The problem at this site is to cover a spread of leucine, isoleucine, valine and methionine side chains while satisfying the glutamates, lysines and backbone groups among them. This surface, built from helices, strands and loops, belongs to an Asp23/Gls24 family envelope stress response protein from Bacillota. All structures and binding outcomes here are computed predictions, not measurements.

Target sequence: MGEDTLNISGLETPLGQLKVTNEVIAILSGIAAMEEDGVYAMSGGITGELAQALGIKNLSKGVKIETDEEGIHVNIYVIVELGVRIPDVAWSIQEKVKKMVEKMTGSKVAEVNIHVQGVNIFKGKENLNENI

Starting binder: SVKEYEKLYKRFQKALKKIEKKSKSKRIRFVLKIAKSQLKEFRKKIKEAKKIEKKGGKPDKELEKLIKELEKDYEILMALLFLLVQRAEEEASN

A model of the two together, with the target as the first chain:
Amino acid sequence: MGEDTLNISGLETPLGQLKVTNEVIAILSGIAAMEEDGVYAMSGGITGELAQALGIKNLSKGVKIETDEEGIHVNIYVIVELGVRIPDVAWSIQEKVKKMVEKMTGSKVAEVNIHVQGVNIFKGKENLNENI
Amino acid sequence: SVKEYEKLYKRFQKALKKIEKKSKSKRIRFVLKIAKSQLKEFRKKIKEAKKIEKKGGKPDKELEKLIKELEKDYEILMALLFLLVQRAEEEASN
């Protein structure tokens, strides 16, 4: 391994080894959740638009990470769009987060729990006006 | 040291540019926008730390706090870069 030649294109991080903490897991889990169609915001009031404007730290506020003998427990708190099929959205997030966290940490994810704490109703009103 | 963080900033900037040229997908652009914002904050803290060092005398709790924040920012940038590289590789194999 050459310390001065770290530009290994397209394989791993070009800057070296990733140090994985609960905060890192939470941030990446929040990104995965916010990318899912049907998720309006992380609980705590941060939307994808606000996350891009306010910085990454607010993404982790809707994610709680615990580790025990069974593995990593990921708890994600979201607000969904009106009209989504909640079980489908939850299942999709669970699968994406489990795969990502296991790949990143090399550790077992014991569970990924999706907590729907609210429904965004204001987008339904706006959407009716824009579909002309 | 602050000099080392300046080198890391340039490496991050180069890596993000390379990924941006390689893919324009929605999933890459979403994370890339977040990474660029985080990198901008990283650069701001580097400049602030450099100013404190240049002031001379006894750098103190203010410089120490900035260095800790830079360490944390570096960790986050590495995670974002890992995610971006992973997604770029997945796209290349499809």

The starting binder lays helix 3 across the target's nonpolar residues, with salt bridges from its Lys72 to target Glu23 and its Arg87 to target Glu35. Helix 2 meets target Ile31, Gln52 and Ile56, and helix 1 reaches target Leu15. Each round modifies the baseline, the best design so far.

## Round 1: R11A, Y74H, E75K

R11A, Y74H and E75K give a large predicted loss. In the baseline, binder Arg11 and Tyr74 contact target Leu15, while binder Glu75 grazes target Lys19. Placing a lysine beside that lysine could cause repulsion, but the variant cannot be placed reliably, so the cause is uncertain.

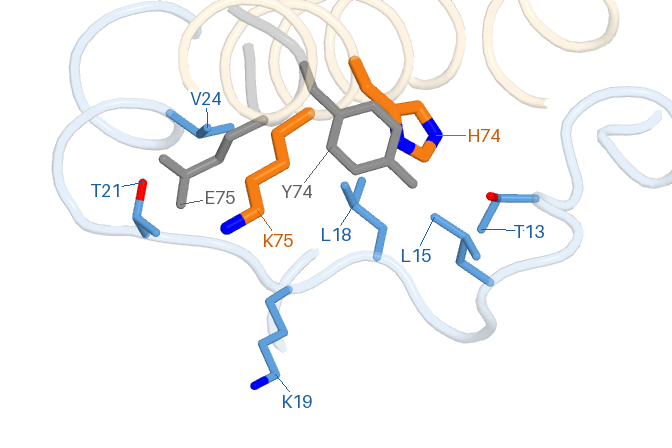
Binder substitutions E75K and Y74H near target Leu15, Leu18 and Lys19, with old side chains gray, new ones orange and target residues blue. Dashes in these pictures mark polar contacts in a single prediction; only those that persist from model to model count as bonds in the text.

## Round 2: M78L, A79V

With M78L and A79V, the design is predicted to bind more weakly. Binder Met78 lies along target Thr13 and Leu15 through Leu18, whereas leucine only brushes Leu15 and Leu18, perhaps for lack of reach. Binder Val79 keeps alanine's partners, but the pose shifts and helix 1 loses its packing on target Leu15.

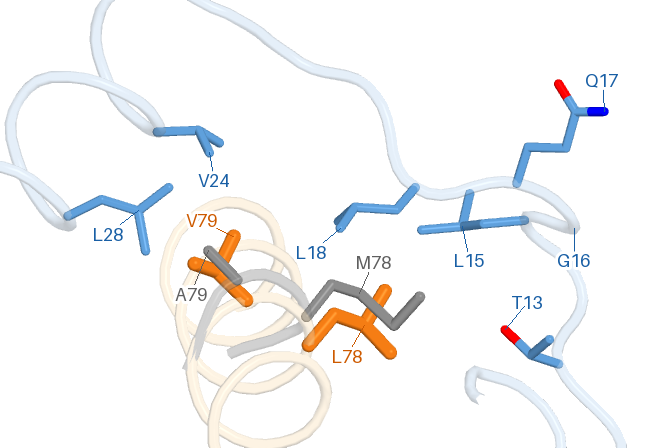
M78L and A79V with target Thr13, Leu15, Leu18, Val24 and Leu28.

## Round 3: A79E, R87W, E89Q

The combination of A79E, R87W and E89Q is far inferior by the score, and no dependable pose emerges. Binder Ala79 had rested on target Val24 and Leu28, where a carboxylate would probably be costly to bury. R87W also removes the charge that paired with target Glu35.

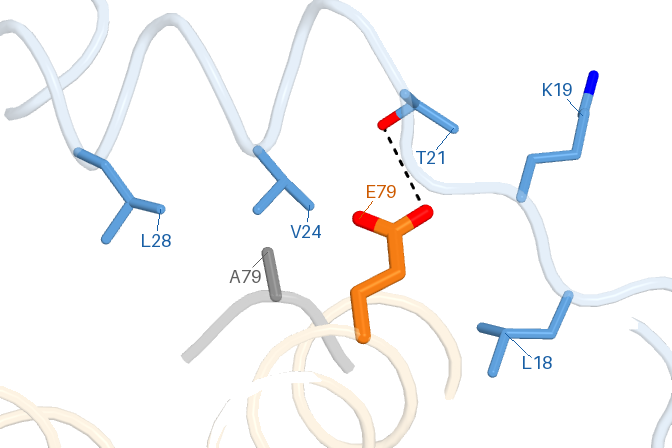
A79E with target Leu18, Val24 and Leu28.

## Round 4: Q38N, I76L

Q38N and I76L bring a predicted loss. Both positions keep their target partners, Ile56 for the first and Ile27 and Ile56 for the second, so local contacts explain little. The binder shifts, gaining a salt bridge to target Lys103 but giving up the one to target Glu23 and the packing of helix 1.

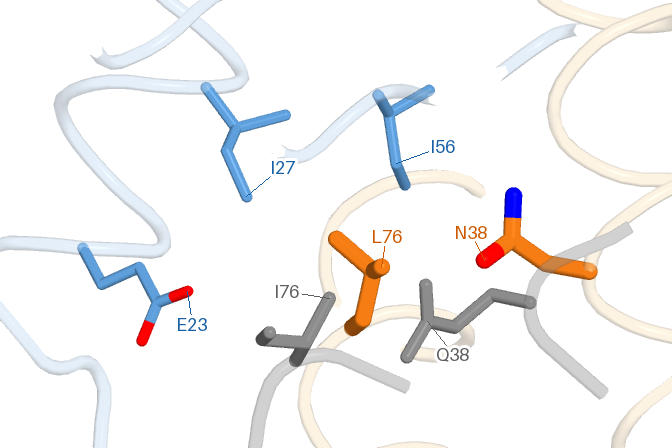
I76L and Q38N with target Glu23, Ile27 and Ile56.

## Round 5: R11V, K72R, E75A

The variant carrying R11V, K72R and E75A is inferior by the score. Binder Arg72 preserves the bridge to target Glu23, and binder Ala75 remains a marginal contact. As the pose moves, binder positions 11, 12 and 78 stop packing on target Leu15, which a new contact from binder Leu8 may not offset.

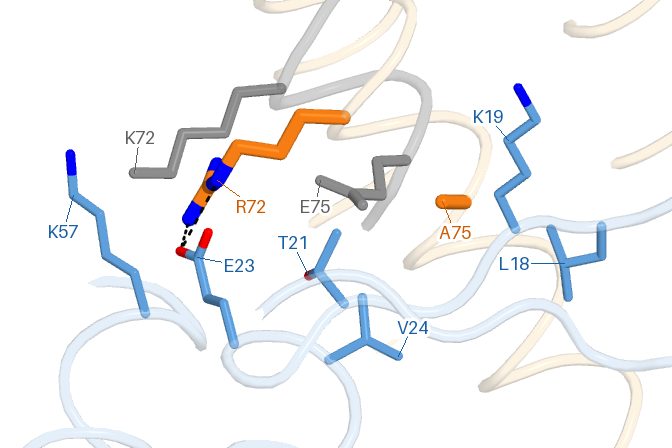
E75A and K72R with target Lys19, Glu23, Val24 and Lys57.

## Round 6: R27Y, E75S, L83F

R27Y, E75S and L83F yield a design predicted to bind far more weakly. Binder Leu83 had sat against target Leu28, while the other two positions made only glancing contact. A rigid ring might crowd this spot, although there is no trustworthy pose to check.

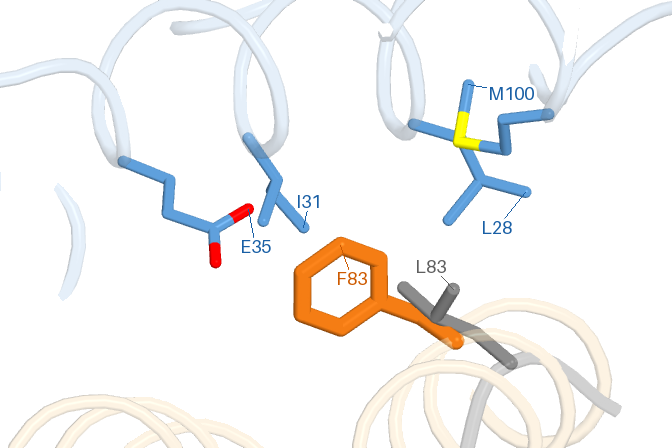
L83F with target Leu28, Ile31, Glu35 and Met100.

## Round 7: I34P, R87T

Pairing I34P with R87T produces a predicted loss. Binder Pro34 keeps target Ile56 but drops target Ile31, and, lacking a backbone NH, it may distort helix 2. Binder Thr87 cannot form the salt bridge to target Glu35, which passes to binder Arg27 in a shifted pose.

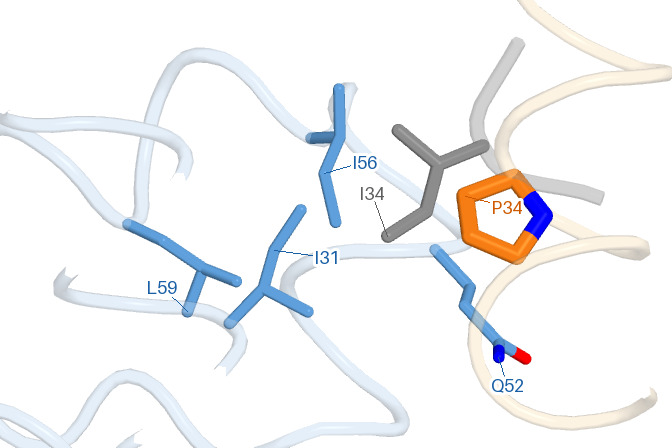
I34P with target Ile31, Gln52 and Ile56.

## Round 8: L81F, E89L, E90W

After L81F, E89L and E90W, the binder is predicted to bind more weakly. Its Leu81 had fitted against target Thr13, Pro14 and Leu15, of which phenylalanine retains only Leu15. Binder positions 89 and 90 still make no lasting contact, so their added hydrophobic surface appears wasted.

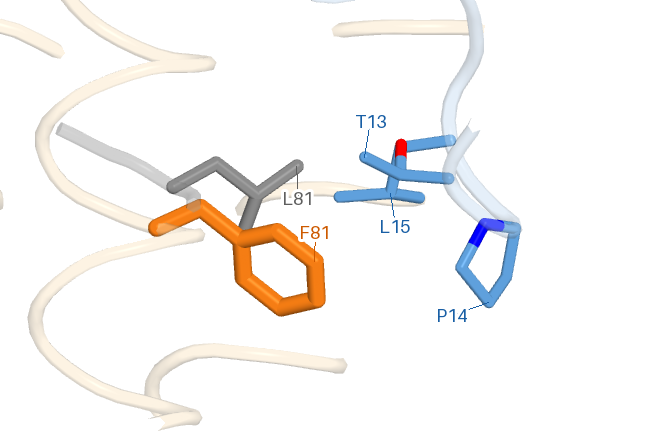
L81F with target Thr13, Pro14 and Leu15.

## Round 9: E75L, L83V, E90D

E75L, L83V and E90D together are inferior by the score. Binder Leu75 gains packing on target Val24, but the shorter binder Val83 only skims target Leu28, and helix 2 loses its packing on target Ile31. These losses plausibly outweigh the new contact.

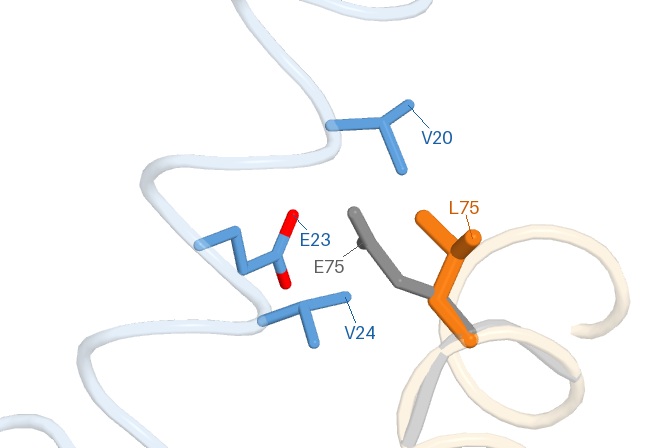
E75L with target Val20, Glu23 and Val24, the old binder overlaid on the new pose.

## Round 10: V31R, M78H, Q86E

V31R, M78H and Q86E leave the score about level. Binder Arg31 gains a salt bridge to target Glu35, while binder His78 keeps only target Leu18 from methionine's broad footprint. Binder Glu86 still lies against target Lys103. Gains and losses may cancel in the shifted pose, and the starting design remains the baseline.

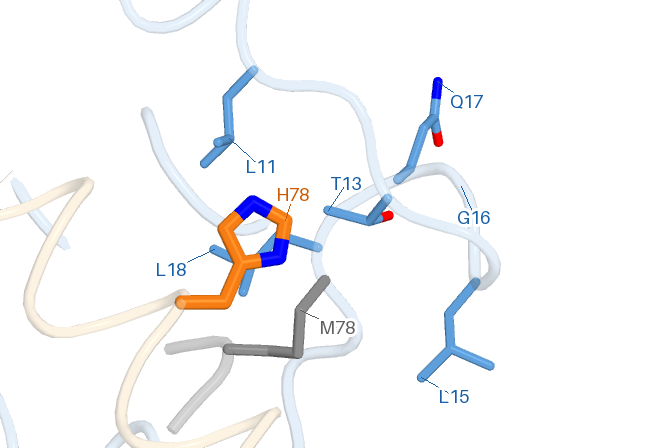
M78H with target Thr13, Leu15, Gly16, Gln17 and Leu18.

## Round 11: K33R, Q38E, F82W

With K33R, Q38E and F82W, the design is predicted to bind more tightly and becomes the baseline. Binder Phe82 covered target Leu18 and Met104, and the larger indole extends to target Leu11, Thr13, Leu28 and Met100, spanning strand and helix residues. Binder Glu38 settles onto target Ile56, while binder Arg33 loses lysine's hydrogen bond to target Gln52. Fuller nonpolar packing by tryptophan is a likely contributor, but it is not tested alone.

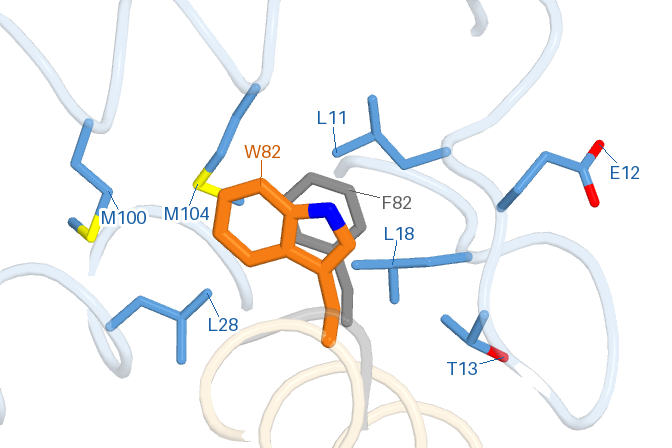
F82W with target Leu11, Thr13, Leu18, Leu28, Met100 and Met104.

## Round 12: E75Q, Q86E

E75Q and Q86E make essentially no predicted difference and are not kept. Binder Gln75 hydrogen bonds to the backbone of target Lys19, and binder Glu86 replaces a hydrogen bond to target Lys103 with a salt bridge. Such polar contacts may only repay the cost of displacing water.

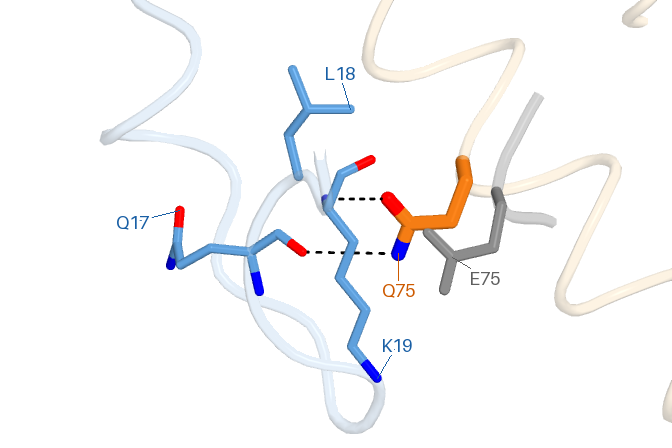
E75Q with target Gln17, Leu18 and Lys19.

## Round 13: F30W, E75N

F30W and E75N deliver a predicted gain, and both carry forward. Binder Trp30 presents a broader ring to the same target residues, Ile31, Met34 and Glu35. Where glutamate made only light contact, binder Asn75 packs against target Lys19 and hydrogen bonds to its backbone. Glutamine bonded to that backbone in round 12 without a gain, so the shorter amide's fit or the larger ring may matter more than the bond itself.

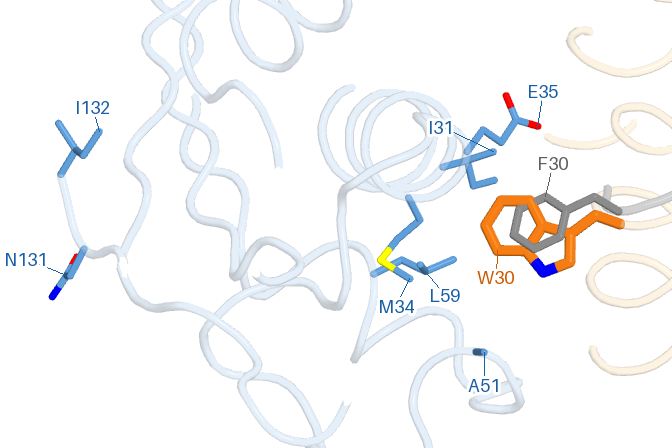
F30W with target Ile31, Met34 and Glu35.

## Round 14: R33M, A79V

A large predicted loss follows R33M and A79V. Binder position 33 is peripheral before and after. Binder Ala79 had nestled among target Leu18, Val24 and Leu28; valine loses Leu28, and binder Trp82 loses target Leu18. The branched side chain may be propping helix 3 away from the surface.

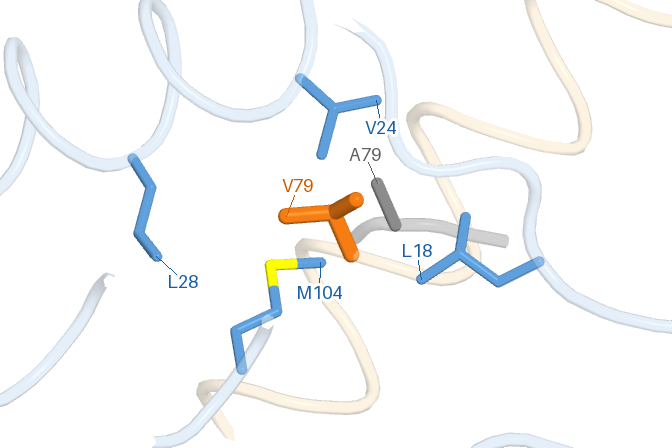
A79V with target Leu18, Val24, Leu28 and Met104.

## Round 15: F12I, R33N, A79T

The design with F12I, R33N and A79T is inferior by the score. Binder Ile12 scarcely reaches target Leu15, where phenylalanine had packed, and binder Asn33 only grazes target Gln52. Binder Thr79 loses target Leu18, and its branching and hydroxyl probably both suit this nonpolar spot poorly.

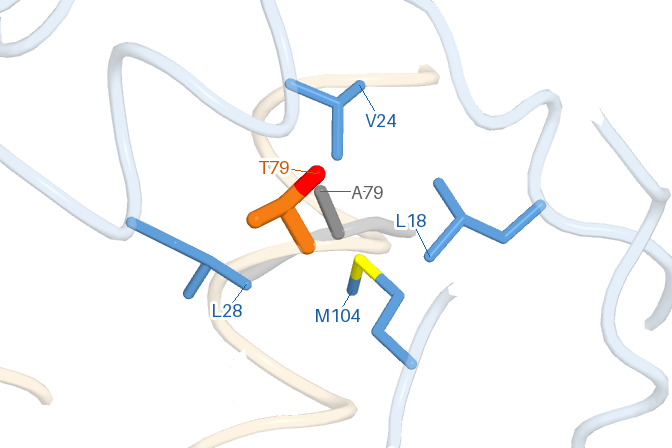
A79T with target Leu18, Val24, Leu28 and Met104.

## Round 16: I76V, A79V

I76V with A79V is predicted to bind much more weakly. Shortening binder Ile76 loosens its contact with target Ile27 and Ile56, while binder Val79 trades target Leu18 for Met104. The pose shifts and the bridge to target Glu23 breaks, suggesting that trimming one helical turn does not make room for bulk on the next.

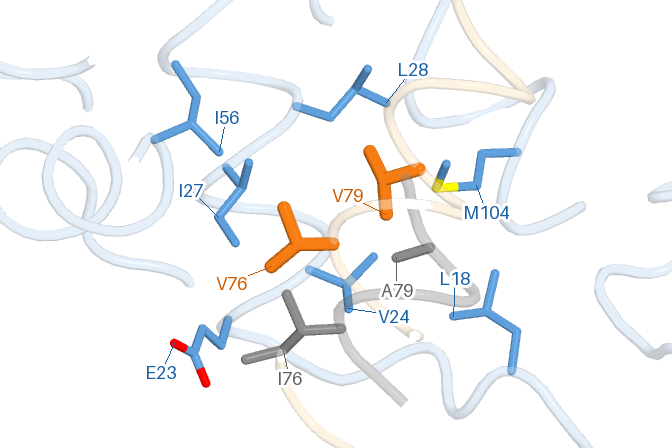
A79V and I76V with target Leu18, Val24, Ile27, Leu28 and Ile56.

## Round 17: E41K, K72R

E41K and K72R make a design that is superior by the score and becomes the baseline. Binder position 41, previously unengaged, now donates a hydrogen bond to the backbone of target Gln52. Binder Arg72 keeps the bridge to target Glu23 and also leans on target Lys57, although some packing on target Ile31 and Ile56 is lost elsewhere. K72R also appeared in the predicted loss of round 5, so its own contribution is unresolved.

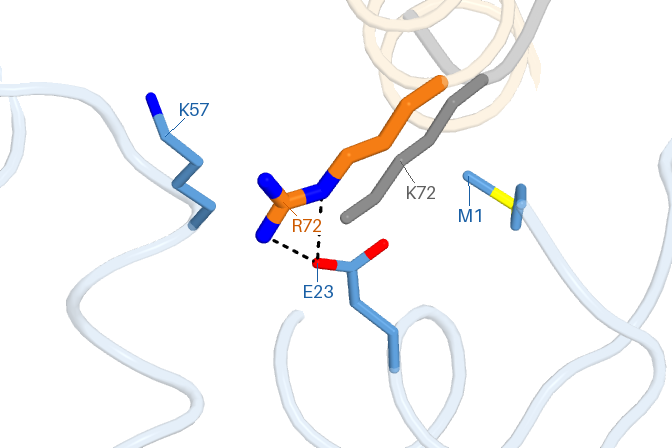
K72R with target Glu23 and Lys57.

## Round 18: Y74F, L80I

Y74F and L80I score about even with the baseline, which stands. Binder Phe74 sits more closely on target Leu15 than tyrosine did, but binder Met78 loses target Thr13 and Leu15, and binder position 80 stays in slight contact. Packing seems to be redistributed without being increased.

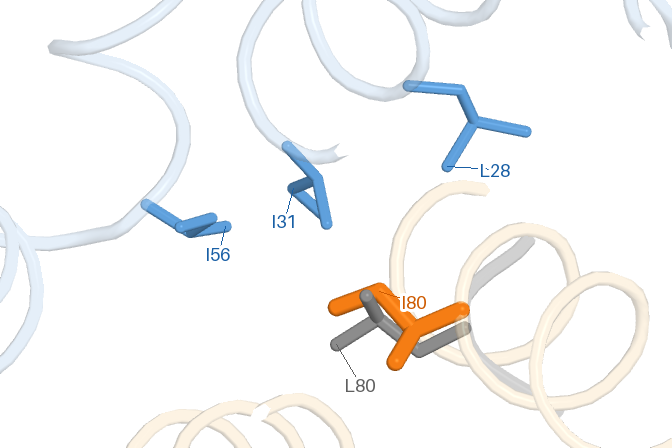
L80I with target Leu28, Ile31 and Ile56.

## The resulting design and what the target favors

The best design comes from round 17 and is far superior to the start by the score, with a confidently modelled interface. It carries F30W, K33R, Q38E, E41K, K72R, E75N and F82W.

Final binder: SVKEYEKLYKRFQKALKKIEKKSKSKRIRWVLRIAKSELKKFRKKIKEAKKIEKKGGKPDKELEKLIKELERDYNILMALLWLLVQRAEEEASN

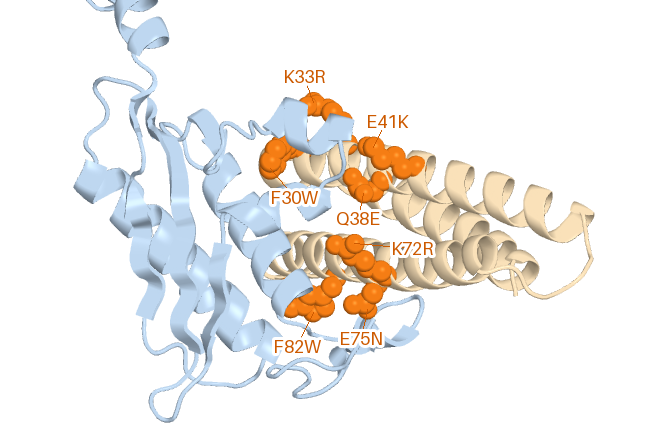
The final complex, with the target pale blue, the binder pale orange and side chains that differ from the start as orange spheres.

The predictions favor a helix 3 whose nonpolar side chains are closely matched in size to the surface, though every preference is inferred from grouped substitutions. Binder position 82 suits a large aromatic reaching target Leu11, Leu18, Leu28, Met100 and Met104, while position 79 suits alanine against target Leu18, Val24 and Leu28. The binder's flexible Met78 and aliphatic Leu81 follow the target's Thr13 to Leu18 stretch, and its Ile76 covers target Ile27. From the other helices, binder Trp30 lies over target Ile31 and Met34, and binder Arg11 and Phe12 hold target Leu15.

Around this core, the predictions favor positive charges at binder positions 72 and 87, facing target Glu23 and Glu35, and a polar partner at 86 for target Lys103. They also favor side chains that hydrogen bond to the target backbone: binder Asn75 to Lys19, Glu38 to Ile56, and Ser37 and Lys41 to Gln52.

The clearest thing to avoid is enlarging binder Ala79, since every design with valine, threonine or glutamate there shows a predicted loss. Proline in helix 2 and replacements of binder Ile76, Leu81, Leu83 or Arg87 also appear only in designs predicted to bind more weakly, even when the substitution looks conservative.